# Side chains at the interface of a minibinder and HPr

The binder covers a largely helical surface of the phosphocarrier protein HPr, where exposed leucines lie among small residues and positively charged side chains.

Target sequence: MASKTITMTNPTGLHTRPGGVFVAKAKEFESKVEVENEGKKVNGKSLLKLLSIGIKNGSEVTVHAEGPDADQAVEVLGELLATIRD

Starting minibinder, 93 residues: SREIGRRMKRLFLRIMRHARRNLAEPDPFVDFAIEDVEDFSLEEFMRYSPVGARILRENGATYEFRTPGDRRRFLRLASRFFRLKAEYDRLNQ

Structure prediction before any mutation:
Amino acid sequence: MASKTITMTNPTGLHTRPGGVFVAKAKEFESKVEVENEGKKVNGKSLLKLLSIGIKNGSEVTVHAEGPDADQAVEVLGELLATIRD
Amino acid sequence: SREIGRRMKRLFLRIMRHARRNLAEPDPFVDFAIEDVEDFSLEEFMRYSPVGARILRENGATYEFRTPGDRRRFLRLASRFFRLKAEYDRLNQ
């Protein structure tokens, strides 16, 4: 199990378009990927679930991964969330 | 009721598949929504359907279809979906 916590800086948070970019990237990893915000943890490869946890500008978001590429997954996906913009 | 929920799930998929085939430009939400909902149980679909409905309403307003007929069909199906959702919400409140 690997994890990485970042602060969401996209002014509009994680809505449909950046959410789709994240999901597309997450699907490239073999590991199970989960995203956690405010104690809610959901499948990071599911767009509707990801959008349900209310990630906004300033949110402290944790990416969790478990599997053969988990370390790379949390680094790449965490960096993506920290830098993503509309 | 469970029957209204099942109708909503089938209709949501029908709407998304219609959009996938007939939008002038691909929309990533459509592809991922189909994938999500195909894997959802009825209970999961109903739990996340408010998010799906909101995004359908917001994105649907900006969609460009290849033909006016494709757009008209989309709007008719979406209207039916939202009527089912209103009925479901009334029965479960």

On the target, one stretch of this surface runs from Leu14 to Lys27 and another from Ser46 to Ser52. The binder meets them mainly with its second and third helices and the loop between them. All structures and effects described here are computed, so each verdict rests on a prediction and not on a laboratory measurement. Each design is made from, and compared with, the best so far, called the reference.

## Design 1

Problem: Glu44, in the binder's third helix, forms a salt bridge with target Lys49. Could tyrosine in place of Glu44 boost binding?

Solution: No, it is predicted to reduce binding sharply, and the starting design remains the reference. Tyr44 hydrogen-bonds to Lys49 and lies against it, while binder Ile55 gains contact with target Leu48. A neutral ring is probably a poor substitute for the charge pair.

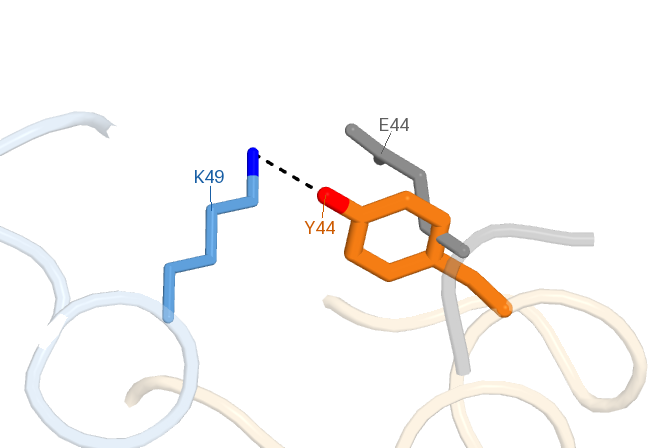
Tyrosine (orange, the new side chain) in place of Glu44 (gray, the old), with target Lys49 (blue). Here and below, any dashes link polar atoms that lie close in one sampled model; the description keeps to bonds found in a majority of the models.

## Design 2

Problem: Asp36, in the binder's second helix, touches target Ser46 and Leu48 and hydrogen-bonds to Ser46 and the backbone of Leu47 and Leu48. With asparagine in place of Asp36, does the binder hold the target more or less tightly?

Solution: Far less tightly, the prediction suggests, so Asp36 stays. The variant cannot be placed reliably on the target, leaving its contacts unknown. Backbone NH groups at the start of a helix favor a negative partner, which may be why a neutral amide of similar size falls short.

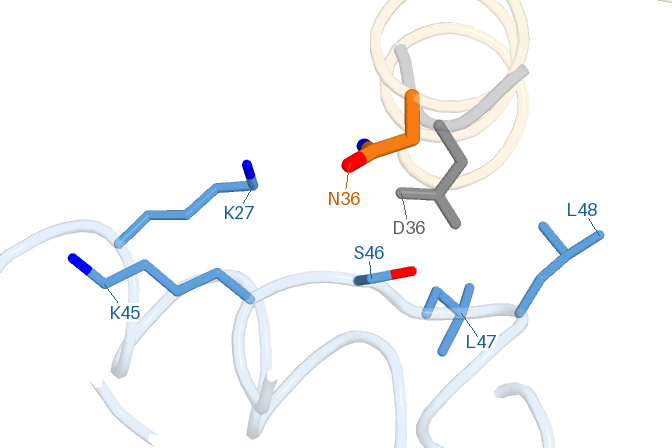
Asparagine in place of Asp36, overlaid on the reference pose, with target Ser46, Leu47 and Leu48.

## Design 3

Problem: Arg54, in the binder's third helix, only grazes target Leu51. Is the variant with valine in place of Arg54 worse at binding than the reference?

Solution: No, it is predicted to be equivalent, and the change is not kept. Val54 has no consistent target contact, and binder Asp36 loses its packing against target Leu48. The arginine seems to contribute little in this setting.

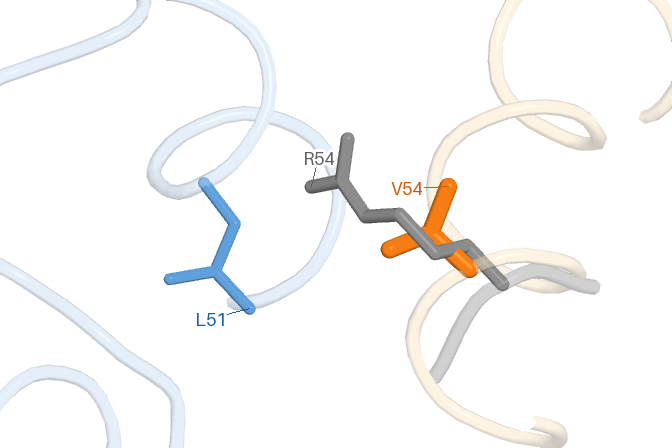
Valine in place of Arg54, with target Leu51.

## Design 4

Problem: Phe32, in the binder's second helix, rests against target Gly20, Val23, Ala24, Lys27 and Leu47. Could arginine in place of Phe32 strengthen binding?

Solution: No, predicted binding stays about level, and Phe32 remains. Arg32 still touches Val23, Ala24 and Leu47 but brings a positive charge near Lys27. Binder Val37, Tyr48 and Ile55 gain contact with target Leu48. That packing, along with arginine's long hydrocarbon stem, may offset the repulsion and the missing ring.

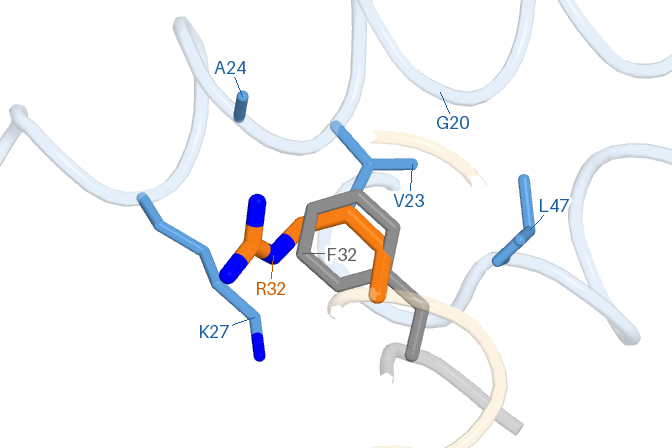
Arginine in place of Phe32, with target Gly20, Val23, Ala24, Lys27 and Leu47.

## Design 5

Problem: Ile55, in the binder's third helix, sits against target Leu51. With leucine in place of Ile55, is binding tighter or looser?

Solution: Apparently neither; computed binding looks unchanged, and Ile55 stays. Leu55 also meets Leu51, suggesting that this hydrophobic contact accepts either branching pattern.

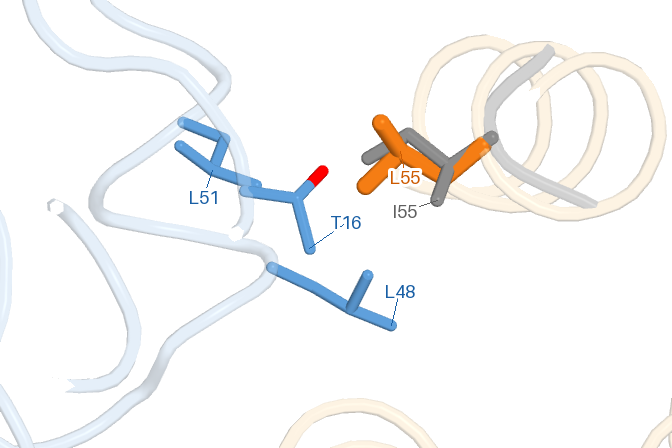
Leucine in place of Ile55, with target Thr16, Leu48 and Leu51.

## Design 6

Problem: Binder Asp36 hydrogen-bonds to target Ser46 and the backbone of Leu47 and Leu48. Does the variant with threonine in place of Asp36 bind worse than the reference?

Solution: Yes, it is predicted to be far worse and is set aside. Thr36 keeps the bond to Leu47 and touches Leu48, but the other hydrogen bonds vanish. A new salt bridge from binder Asp27 to target Arg17 does not compensate, nor does packing of binder Val37 and Ile55 against Leu48. Together with the asparagine result, this suggests that the site needs aspartate's charged group.

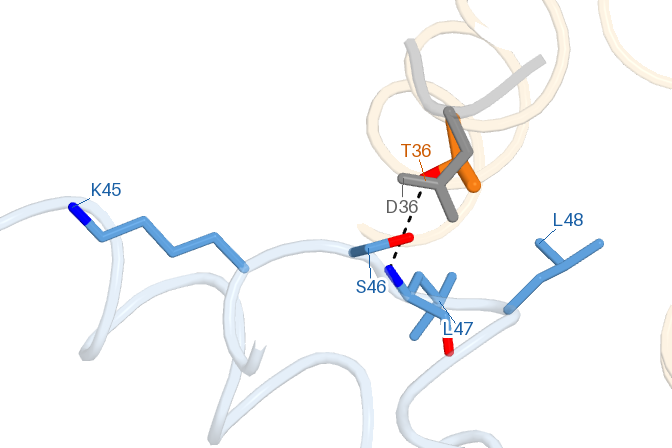
Threonine in place of Asp36, with target Lys45, Ser46, Leu47 and Leu48.

## Design 7

Problem: Phe40, in the loop after the binder's second helix, leans on target Lys49. Could aspartate in place of Phe40 boost binding?

Solution: No, it is expected to reduce binding, so Phe40 is retained. Asp40 forms a salt bridge with Lys49, and binder Ile55 reaches target Leu48. The lysine already has a partner in binder Glu44, so a second acid may be worth less than a ring covering its hydrocarbon stem.

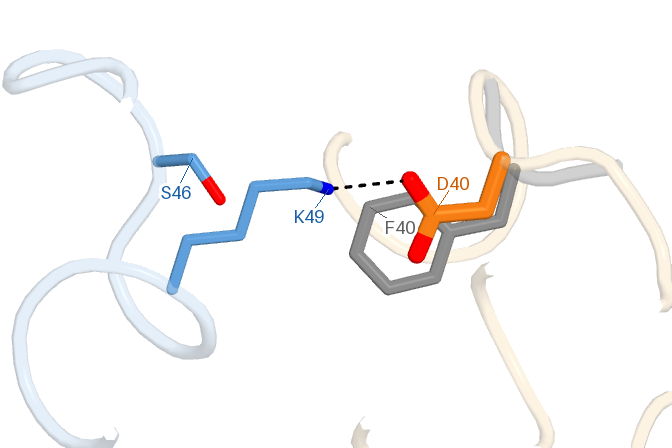
Aspartate in place of Phe40, with target Ser46 and Lys49.

## Design 8

Problem: Binder Glu44 pairs its charge with target Lys49. With aspartate in place of Glu44, does the binder grip more or less firmly?

Solution: Much less firmly, by prediction, and Glu44 stays. No dependable arrangement of the complex emerges. Aspartate keeps the charge but is one carbon shorter, whereas tyrosine has length without charge, so the position probably requires both reach and charge.

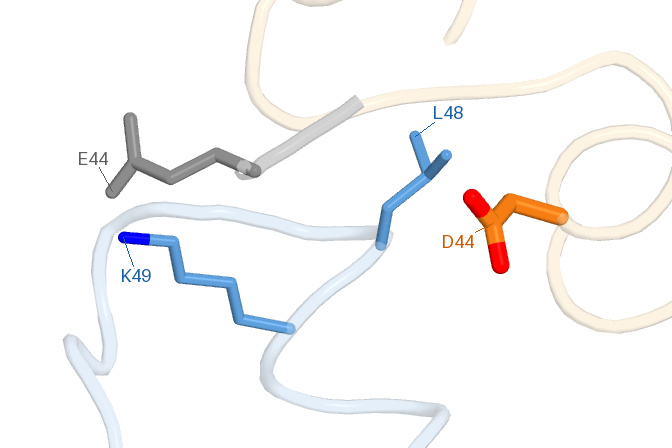
Aspartate in place of Glu44, overlaid on the reference pose, with target Leu48 and Lys49.

## Design 9

Problem: Gly52, in the binder's third helix, just brushes target Leu48. Is the variant with alanine in place of Gly52 worse at binding than the reference?

Solution: No, it is predicted to be better and becomes the reference. Ala52 still makes only glancing contact with Leu48. Elsewhere, binder Phe29 meets target Arg17, binder Ile55 meets Leu48, and binder Glu58 hydrogen-bonds to the backbone of target Thr16. Alanine favors helices more than glycine does, so it may steady this one and help position its other side chains.

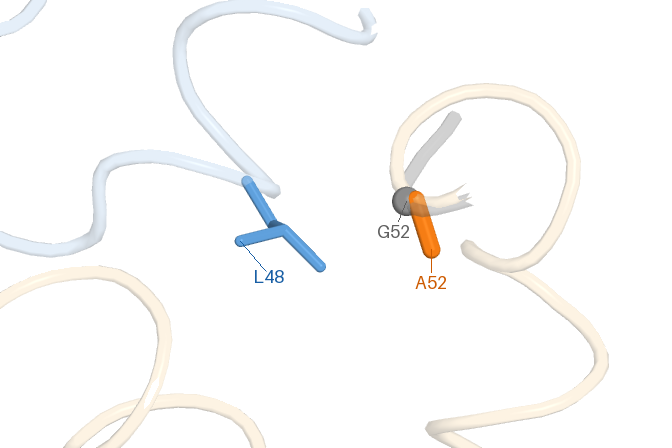
Alanine in place of Gly52, with target Leu48.

## Design 10

Problem: Ala33, in the binder's second helix, scarcely reaches target Leu47 and Leu48. Could isoleucine in place of Ala33 improve binding?

Solution: No, modelled binding stays about level, and Ala33 remains. Ile33 nestles against both leucines, but binder Glu58 loses its hydrogen bonds to target Thr16. The gain and the loss may cancel.

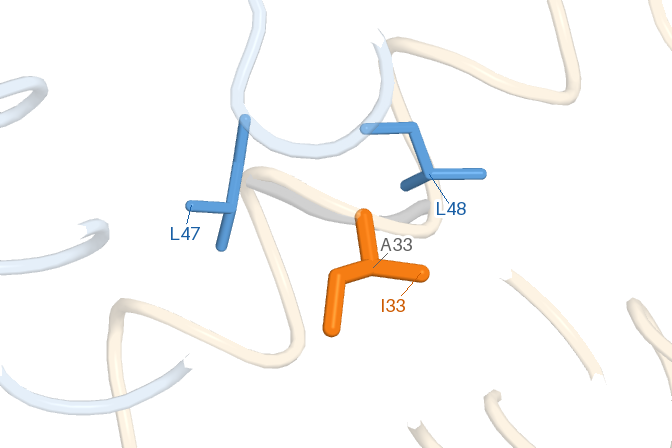
Isoleucine in place of Ala33, with target Leu47 and Leu48.

## Design 11

Problem: Phe29, in the binder's second helix, lies against target Arg17, Gly20 and Val21 in the current reference. With alanine in place of Phe29, is the target bound more or less tightly?

Solution: More tightly, the prediction indicates, and the new reference carries both Ala29 and Ala52. Ala29 touches target Thr16, as binder Ile55 now does, while binder Glu58 gains packing and a hydrogen bond with target His15. Removing the bulky ring may let both helices settle around this part of the target.

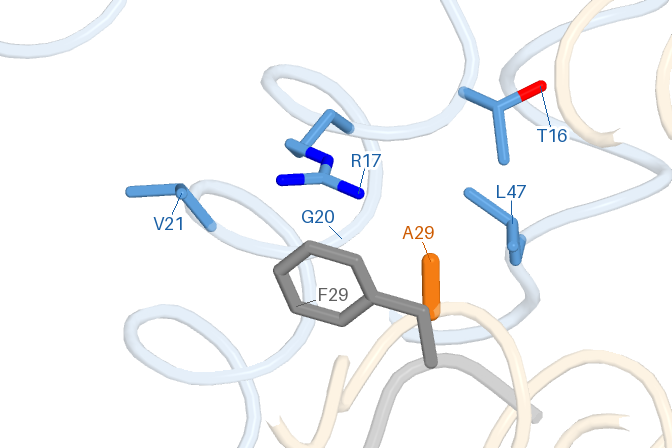
Alanine in place of Phe29, with target Thr16, Arg17, Gly20, Val21 and Leu47.

## Design 12

Problem: Arg66, in a binder loop, makes no lasting contact with the target. Does the variant with lysine in place of Arg66 bind worse than the reference?

Solution: No, it is computed to be equivalent, and the reference stands. Lys66 is likewise clear of the target. Exchanging one positive side chain for another outside the interface probably alters little.

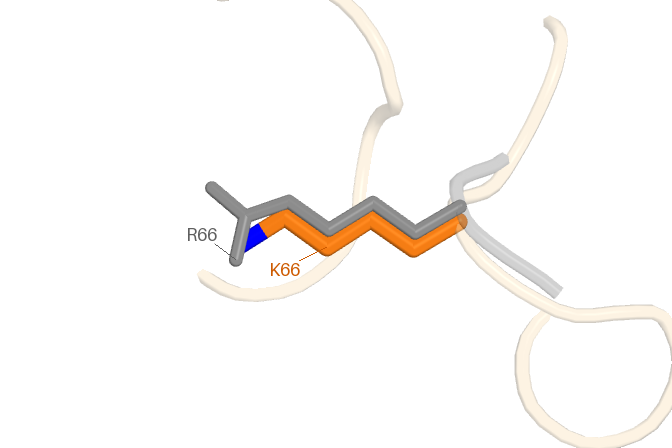
Lysine in place of Arg66, with no target residue near enough to draw.

## Design 13

Problem: Met46 belongs to the binder's third helix and has no regular partner on the target. Could leucine in place of Met46 boost binding?

Solution: No, binding is expected to stay level, so Met46 is kept. Leu46 finds no partner either. Both residues are hydrophobic and suit helices, so they presumably serve the binder's fold similarly.

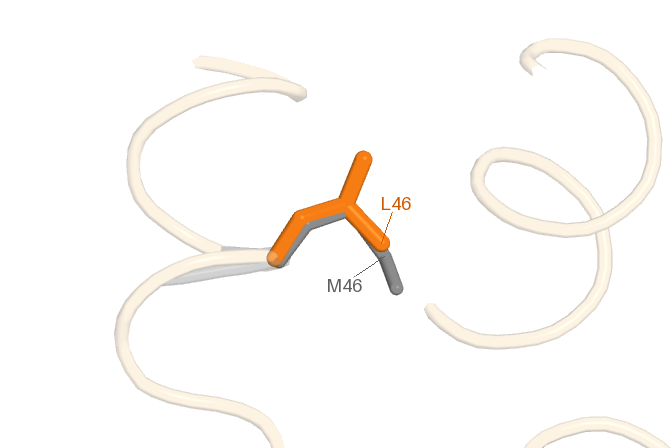
Leucine in place of Met46, with no target residue close enough to show.

## Design 14

Problem: Asn59, in the binder's third helix, makes marginal contact with target Thr16. With valine in place of Asn59, is binding stronger or weaker?

Solution: Stronger, according to the prediction, and Val59 joins Ala29 and Ala52 in the reference. The valine has no persistent contact with the target, so the contacts do not explain the gain. An effect within the binder itself is possible.

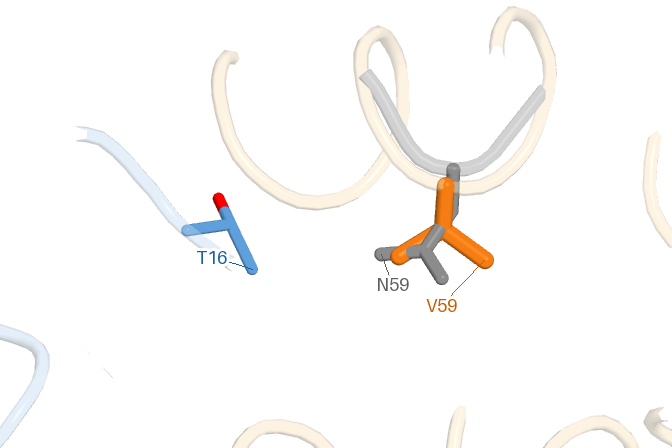
Valine in place of Asn59, with target Thr16.

## Design 15

Problem: Binder Phe32 still covers target Gly20, Val23, Ala24, Lys27 and Leu47. Is the variant with asparagine in place of Phe32 worse at binding than the reference?

Solution: No, its predicted binding is equivalent, and the change is not adopted. Asn32 hydrogen-bonds to the backbone of Gly20 and touches Val23 and Leu47. Binder Pro28 gains contact with Gly20, and binder Val37 with target Leu48. As with arginine here, other contacts may make up for the lost ring.

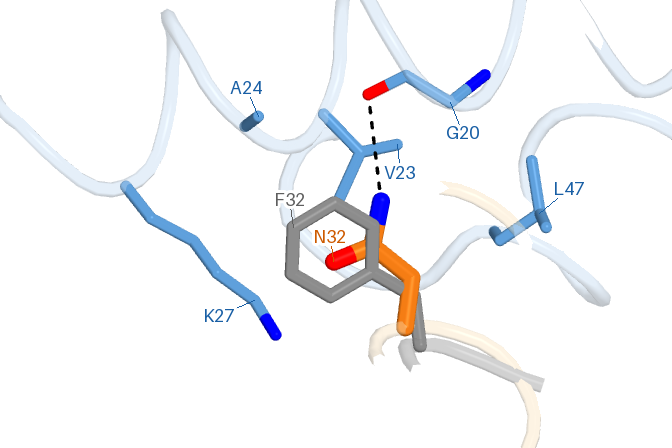
Asparagine in place of Phe32, with target Gly20, Val23, Ala24, Lys27 and Leu47.

## Design 16

Problem: Binder Ile55 now contacts target Thr16, Leu48 and Leu51. In this setting, could leucine in place of Ile55 strengthen binding?

Solution: No, computed binding again stays about level, and Ile55 remains. Leu55 keeps only the contact with Thr16. The contacts do not show why the reduced packing costs so little, but the position appears to tolerate either isomer.

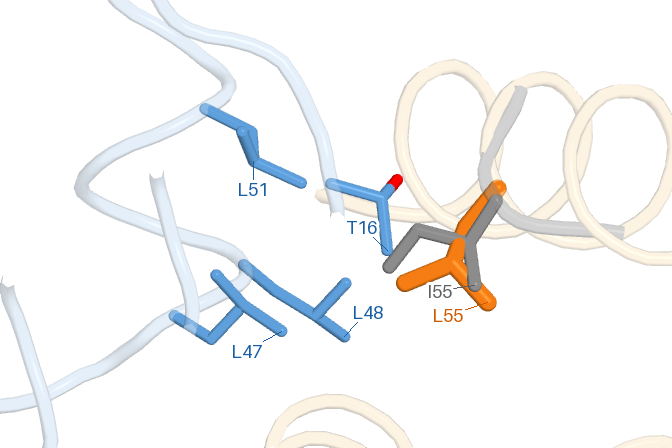
Leucine in place of Ile55, with target Thr16, Leu47, Leu48 and Leu51.

## The best design and what HPr asks of a binder

The best design has alanine in place of Phe29, alanine in place of Gly52 and valine in place of Asn59. It is predicted to bind far better than the starting design, and its interface is modelled with confidence.

Final sequence: SREIGRRMKRLFLRIMRHARRNLAEPDPAVDFAIEDVEDFSLEEFMRYSPVAARILREVGATYEFRTPGDRRRFLRLASRFFRLKAEYDRLNQ

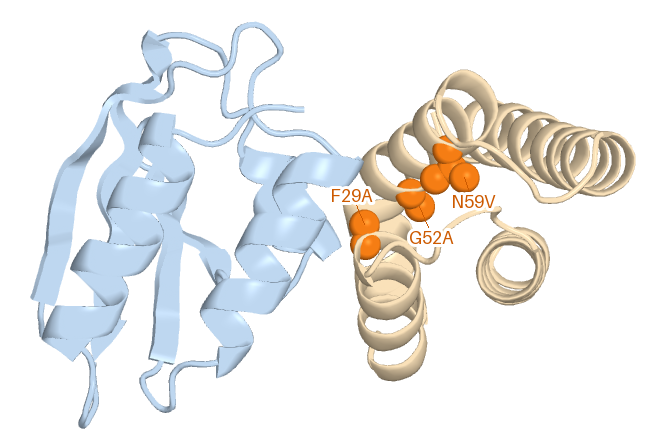
The final complex, with the target pale blue, the binder pale orange and the side chains that differ from the start as orange spheres.

Above all, the predictions favor two precisely placed acids on the binder: Asp36, facing target Ser46 and the backbone of Leu47 and Leu48, and Glu44, reaching target Lys49. They also prefer phenylalanine to another acid at binder position 40, beside that lysine.

Around these anchors, binder Phe40, Tyr48, Val51 and Ile55 cover target Leu48, and the last two also meet Leu51. In the final model, binder Asp27 and Glu35 pair with target Arg17 and Lys27 respectively, and binder Glu58 engages target His15 and Thr16. Binder Arg54 now hydrogen-bonds to the backbone of target Leu14 and Leu51. No design isolates the value of these polar contacts.

The predictions further favor alanine over a bulky ring at binder position 29, alanine over glycine at 52 and, for unclear reasons, valine at 59. Position 32 accepts quite different side chains, position 55 takes leucine as well as isoleucine, and extra bulk at 33 brings no net gain. The changes to avoid, by these predictions, are neutralizing either anchoring acid, shortening Glu44 and trading the ring of Phe40 for a negative charge.